Client: My target is FabG from leotiomyceta: MASKPVALILSAGPNLGASIATSLAALGYRIATASRSGSGAIDPSTDILRLRADFTNPSSIPPLFTKIKETFSTAPSVVIYNAANLTRPSDPTNPLSIPTENFEKDLNVNTVSAYVAAQEAVKGWEALGSEGGNKTFVFTGNMLNQKVIPMPNFLTLGVGKSASAHWVGLADQVFRGDEGKKWRFFYADQRLPDGAPMMNGVNGAAHGDLYAQLVQHESDVPWLVTFVHDKGYVKF

The starting minibinder is: SKEEMIERIEELIEKLEEKIEKKYGEEKAESKKKEIRAILKRLKRNPNKDVGMSVIFILQNIVEDDDPKLAAEIKKMMKYVRRL

Co-folded model of the target and the binder:
Amino acid sequence: MASKPVALILSAGPNLGASIATSLAALGYRIATASRSGSGAIDPSTDILRLRADFTNPSSIPPLFTKIKETFSTAPSVVIYNAANLTRPSDPTNPLSIPTENFEKDLNVNTVSAYVAAQEAVKGWEALGSEGGNKTFVFTGNMLNQKVIPMPNFLTLGVGKSASAHWVGLADQVFRGDEGKKWRFFYADQRLPDGAPMMNGVNGAAHGDLYAQLVQHESDVPWLVTFVHDKGYVKF
Amino acid sequence: SKEEMIERIEELIEKLEEKIEKKYGEEKAESKKKEIRAILKRLKRNPNKDVGMSVIFILQNIVEDDDPKLAAEIKKMMKYVRRL
Repeated sequence: MASKPVALILSAGPNLGASIATSLAALGYRIATASRSGSGAIDPSTDILRLRADFTNPSSIPPLFTKIKETFSTAPSVVIYNAANLTRPSDPTNPLSIPTENFEKDLNVNTVSAYVAAQEAVKGWEALGSEGGNKTFVFTGNMLNQKVIPMPNFLTLGVGKSASAHWVGLADQVFRGDEGKKWRFFYADQRLPDGAPMMNGVNGAAHGDLYAQLVQHESDVPWLVTFVHDKGYVKF
Repeated sequence: SKEEMIERIEELIEKLEEKIEKKYGEEKAESKKKEIRAILKRLKRNPNKDVGMSVIFILQNIVEDDDPKLAAEIKKMMKYVRRL
């Protein structure tokens, strides 16, 4: 008897994280989440395994995968990375006034911890082989990988999103061609219908609906997934 | 017109600044108001939807997410930003 596949959601807030969890659970996934406040145990009210992680510290990421294996006796076939951070410059007229330590910590959150999560995901996928269904990694992105918006507050976030878009896109394109590997990596970027960035307007239901589609691997959606609520992938 | 939308946004920013001062007191609010004025200046230089949506995001970051009344004031700007 095949066990249920597992989805891990890294940074699961009440908007995006909750909606994504609901949509994936409806597809039959057991859900694990990681946040700074996770208890380390299954929440009896939701049946979600709520793990604790410090996304500024990439070494806090591999133990999440160990705990999931201990709890569910399997590896996540789906990994969603929602964590992000930025530092406001101390001099709002000088984006380069951001202390180097903060630049590094933000890069860890926006890029390095996501990369470590992808490394752990692939190790688990290799062990699963054909079990656990489709293998999918989704990085929750924004417009900053494609456009420099001249706001000093975006320096670290923009660097990190751009760096993550690059390794995500490379991984997807390389693995798509391998015989026997059906692994997908997506950078998801919700837009308004005219292509403008959503920013704080990002919609949880839109992400839940899109990510449920992405994990099914039923359409030829590119790795850079600009999308519009109720329309799915839209090229801009 | 974009000029009308900027004027509406400026009016809402002035109200937001008043509420920030009431909440934190004049001294603690000074830094936040300085940041807000800097991003308003950037919006006026580049009055488009990309910058306007970014202003809403940054304002929420400046006020932090622990006050739903301040967050609601910022959200009122969305209808004007979307018309840039």

How does it sit?

Consultant: Every structure and outcome here is a model's prediction, untested by experiment. The binder's third helix lies across a largely nonpolar patch, with F57 against target L86, F154, M199 and N200, and I58 against target M151, N153 and F154. Binder E35, K49 and D50 form salt bridges with target R88, D194 and K147, respectively.

Client: Explain briefly how N46S with I58A changes binding.

Consultant: It is predicted to erode binding severely. Binder loop residue N46 only grazes target P150, whereas I58 sits in the nonpolar patch. Alanine could leave a gap there, but no reliable pose emerges to confirm it.

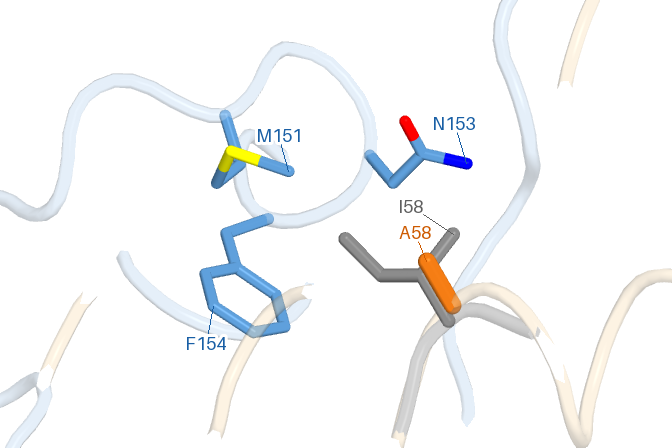
I58A, overlaid on the earlier pose, by target M151, N153 and F154, with the old side chain gray, the new orange and the target blue. These views use one predicted model apiece and draw its polar contacts as dashes; the description keeps to bonds found in a majority of the models.

Client: Would you expect K49L with F57L to destabilise the complex?

Consultant: Yes, greatly; the model cannot place this design with confidence. On the binder's third helix, leucine cannot keep K49's salt bridge to target D194, and it offers less surface than the F57 ring. Either loss could matter.

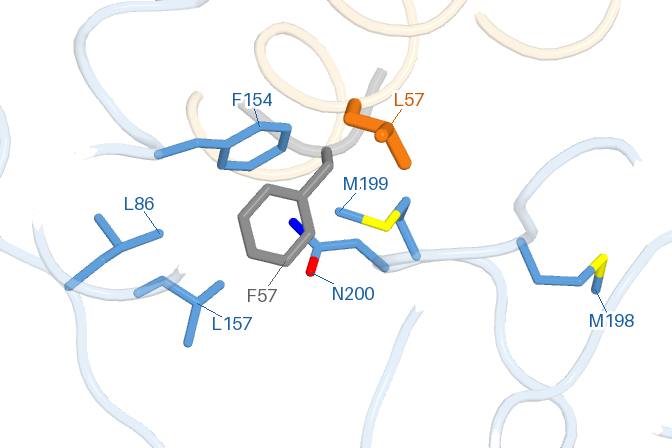
F57L among target L86, F154, M199 and N200.

Client: Is K32R with N46Y worth synthesizing for tighter binding?

Consultant: Yes, it is predicted to bind better and becomes the best design so far. Binder position 32 has no lasting target contact either way. Y46 rests against target P150, a favorable pairing of aromatic ring and proline, and binder R42 gains a hydrogen bond to that proline's backbone.

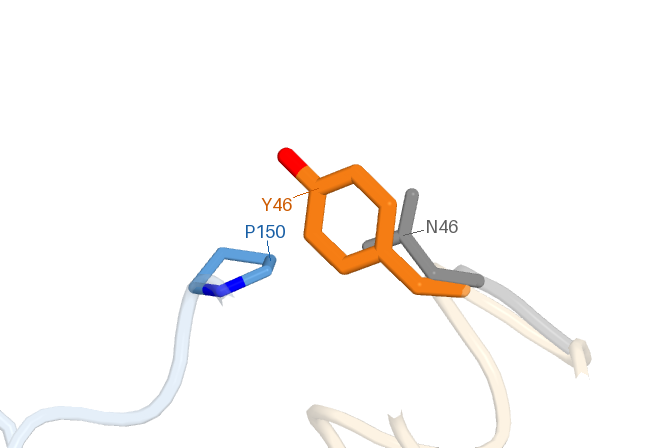
N46Y beside target P150.

Client: What do Y46W and S54V do to binding?

Consultant: They are predicted to weaken it sharply, leaving no trustworthy pose. Both add bulk, at the binder's loop by target P150 and on its third helix by target F154. Crowding is possible, but only an inference.

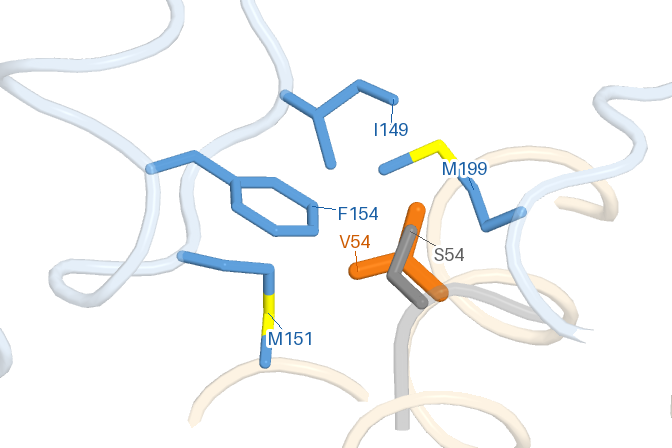
S54V near target I149, M151, F154 and M199.

Client: Would R42M with N61Q destabilise the complex?

Consultant: No, it is predicted to be stabilised, making this the best design so far. On the binder's second helix, M42 gives up the hydrogen bond to target P150 but stays against target M151, a suitably nonpolar neighbor. Q61 only brushes target R88. Elsewhere, binder E35 and Q60 gain hydrogen bonds to target N153 and N200, and binder S54 meets target M151, so the benefit may be indirect.

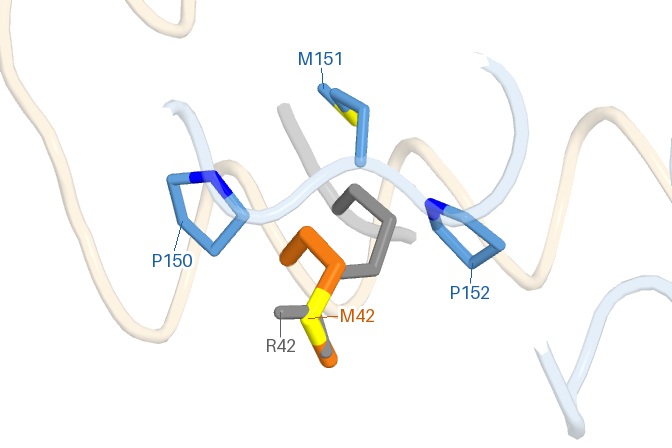
R42M beside target P150, M151 and P152.

Client: Is I39L with Q60V worth making?

Consultant: No, it is predicted to bind worse than the best design so far. Binder position 39 still touches target M151, but V60 cannot keep glutamine's hydrogen bond to target N200. Binder R82, on the fourth helix, also loses its salt bridge to target D194 and its contact with target L192.

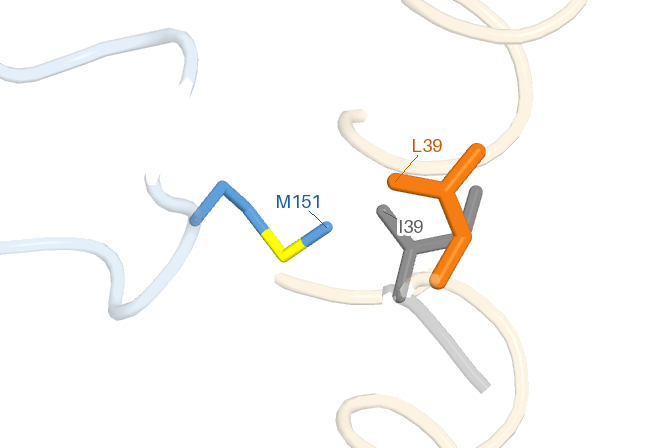
I39L beside target M151.

Client: How do K34E and V51I change binding?

Consultant: They are predicted to erode it. Binder K34 lies along target P92, which the shorter glutamate scarcely reaches, while I51 touches target P150 as valine does. The links from binder E35 to target N153 and from binder R82 to target L192 and D194 also disappear.

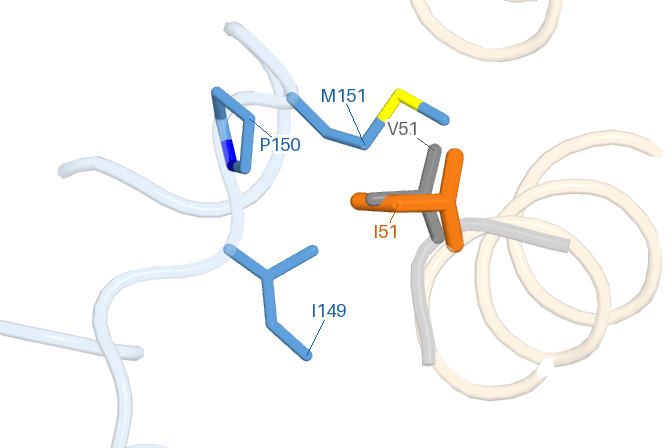
V51I near target I149, P150 and M151.

Client: Do you expect I58L with Q61M to destabilise the complex?

Consultant: No, the modelled complex is stabilised, and this becomes the best design so far. Binder L58 keeps isoleucine's partners, target M151, N153 and F154. M61 settles against target L86 and R88, where glutamine hardly makes contact. A flexible nonpolar chain plausibly suits leucine and the arginine's hydrocarbon stem, though either replacement could contribute.

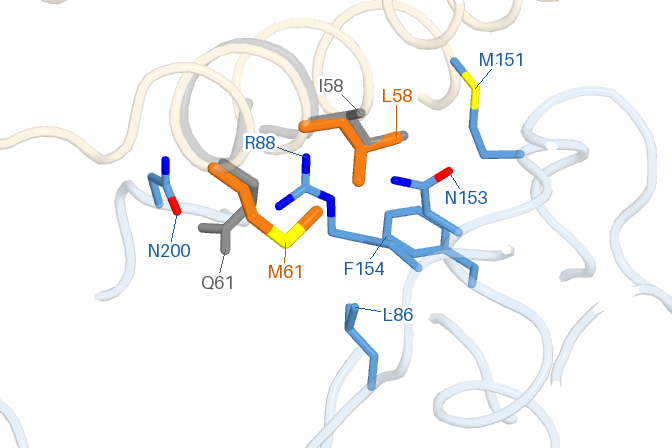
I58L and Q61M near target L86, R88, M151, N153 and F154.

Client: Is S54G with Q60E worth synthesizing?

Consultant: Probably not; predicted binding looks about the same, so neither is kept. Binder G54 loses serine's contact with target M151 and most of that with F154, while E60 preserves the hydrogen bond to target N200. Both positions seem to allow some latitude.

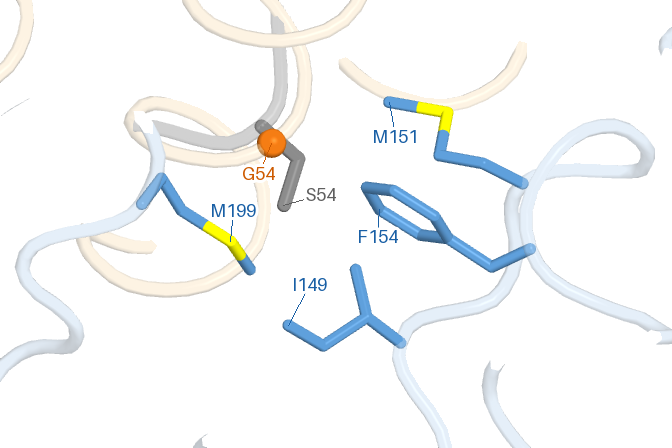
S54G near target I149, M151, F154 and M199.

Client: Explain how I39V with M53L changes binding.

Consultant: It is predicted to leave binding roughly as is, and is not carried forward. Binder V39 draws back from target M151, and L53 keeps target P197 but loses L192. Binder Q60's hydrogen bond and R82's contacts go too, so the contacts don't explain the steady outcome.

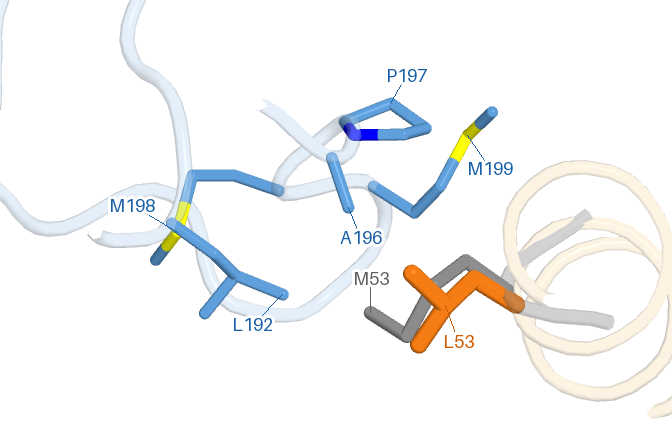
M53L near target L192, P197 and M198.

Client: Would E35D with D50V destabilise the complex?

Consultant: Yes, it is expected to, by a large margin. The shorter binder D35 keeps the salt bridge to target R88 but loses P92 and N153. Binder V50 adds contact with target I149 yet leaves K147 without its acidic partner. Extra nonpolar contact apparently cannot offset these losses.

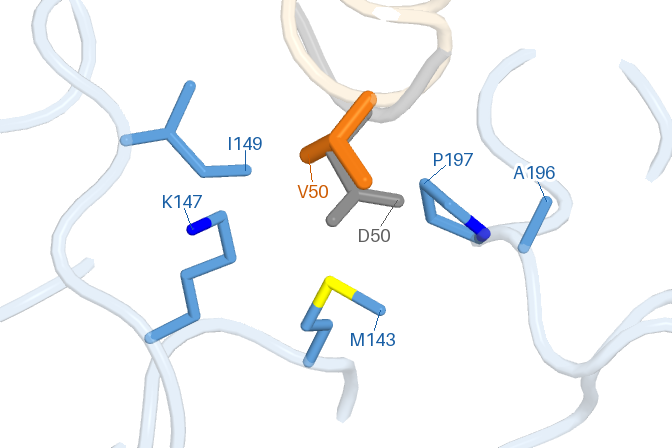
D50V among target M143, K147, I149 and P197.

Client: Is D50L with M53R worth making?

Consultant: No, its predicted binding is weaker. Binder L50 likewise reaches target I149 and forfeits the K147 salt bridge. Binder R53 leaves target L192 and P197 for A196, putting a charge by a nonpolar stretch, and binder R82 loses its contacts.

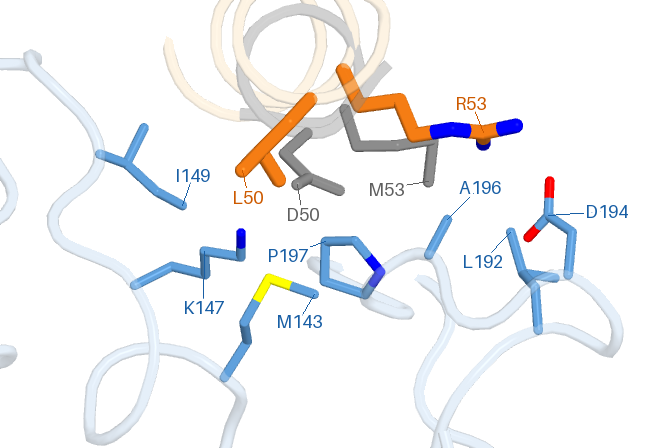
D50L and M53R near target K147, I149, L192, A196 and P197.

Client: What do Y46K and I62S do to binding?

Consultant: They are predicted to erode it heavily. Binder K46 still touches target P150, though without a ring, and position 62 only skims target R88 either way. Binder S54 loses target M151, and binder M61 trades its snug contact with R88 for a backbone hydrogen bond. These modest shifts don't fully explain the drop.

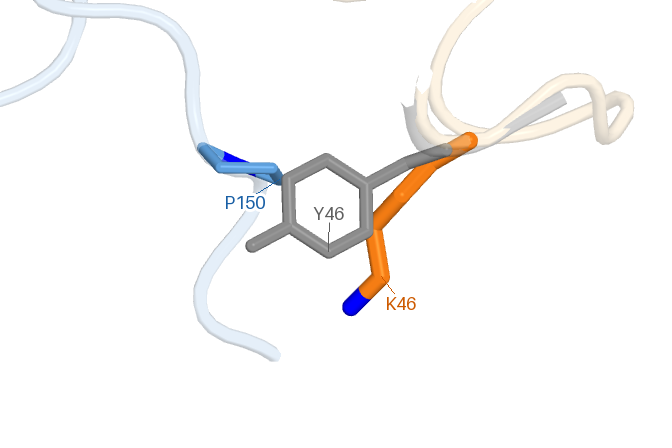
Y46K beside target P150.

Client: Would you expect E35K with I39V to destabilise the complex?

Consultant: Yes, the predicted loss is large. Binder K35 puts a positive charge beside target R88, replacing the salt bridge, and loses the hydrogen bond to target N153. V39 again recedes from target M151. Since I39V is tolerated alongside M53L, charge reversal is the likelier cause.

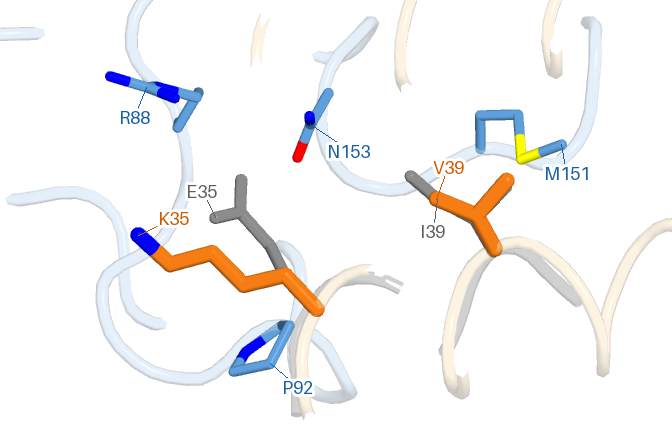
E35K and I39V near target R88, P92, M151 and N153.

Client: Is L58I with M61F worth synthesizing?

Consultant: No, it is expected to bind worse. Restoring binder I58 keeps the same target neighbors, but F61 makes only glancing contact with target L86 and R88. A rigid ring may fit there less readily than methionine.

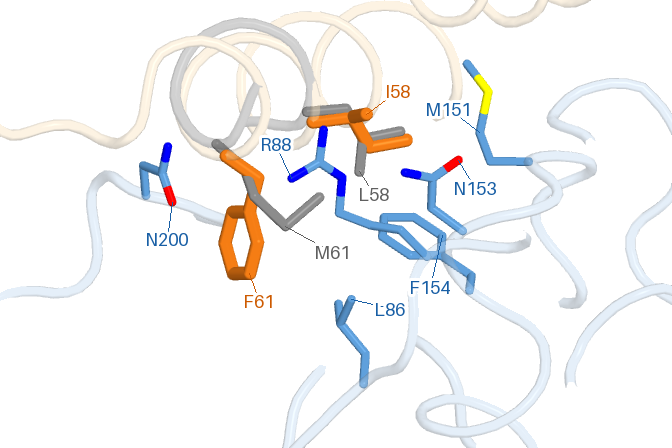
L58I and M61F near target L86, R88, M151, N153 and F154.

Client: How do E35Y and A38E change binding?

Consultant: They are predicted to erode it greatly. Binder Y35 lies against target R88 and P92 and hydrogen bonds to the P89 backbone, but loses the salt bridge and the N153 bond. Binder E38 brings a charge against target P92 and reaches T93, while binder M61 loses target R88. The new contacts apparently don't compensate.

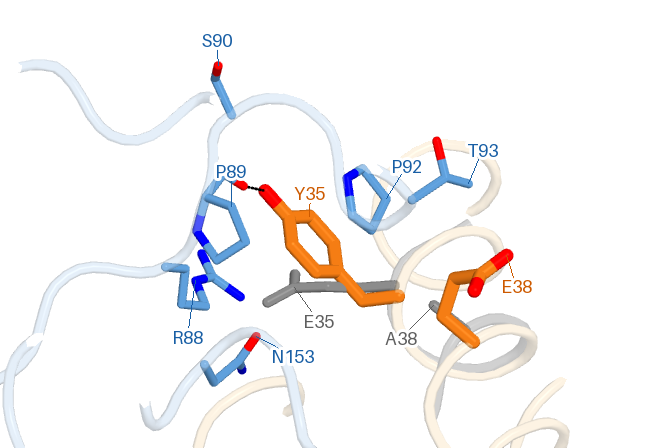
E35Y and A38E near target R88, P89, P92, T93 and N153.

Client: Which design comes out best overall?

Consultant: The one carrying K32R, R42M, N46Y, I58L and N61M, the last by way of glutamine. It is predicted to bind far better than the start, with a confidently modelled interface.

Its sequence is: SKEEMIERIEELIEKLEEKIEKKYGEEKAESRKKEIRAILKMLKRYPNKDVGMSVIFLLQMIVEDDDPKLAAEIKKMMKYVRRL

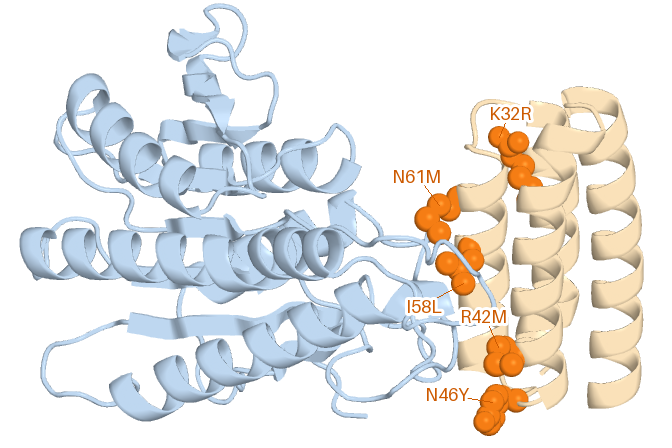
The final complex, with the target pale blue, the binder pale orange and side chains that differ from the start as orange spheres.

Client: What does this target want from a binder?

Consultant: The predictions favor a nonpolar core flanked by matched charges, though paired replacements leave individual credit uncertain. For the core, they favor binder F57 and L58 against target F154 and its neighbors, flexible M61 by target L86 and R88, M42 by target M151, and Y46 on target P150. Around it, they favor glutamate at binder 35 for target R88 and N153, aspartate at 50 for target K147, and a hydrogen-bonding side chain at 60 for target N200. They argue against shrinking 57 or 58, enlarging 54, putting a charge at 53 or a ring at 61, and above all giving up the glutamate at 35 or the aspartate at 50.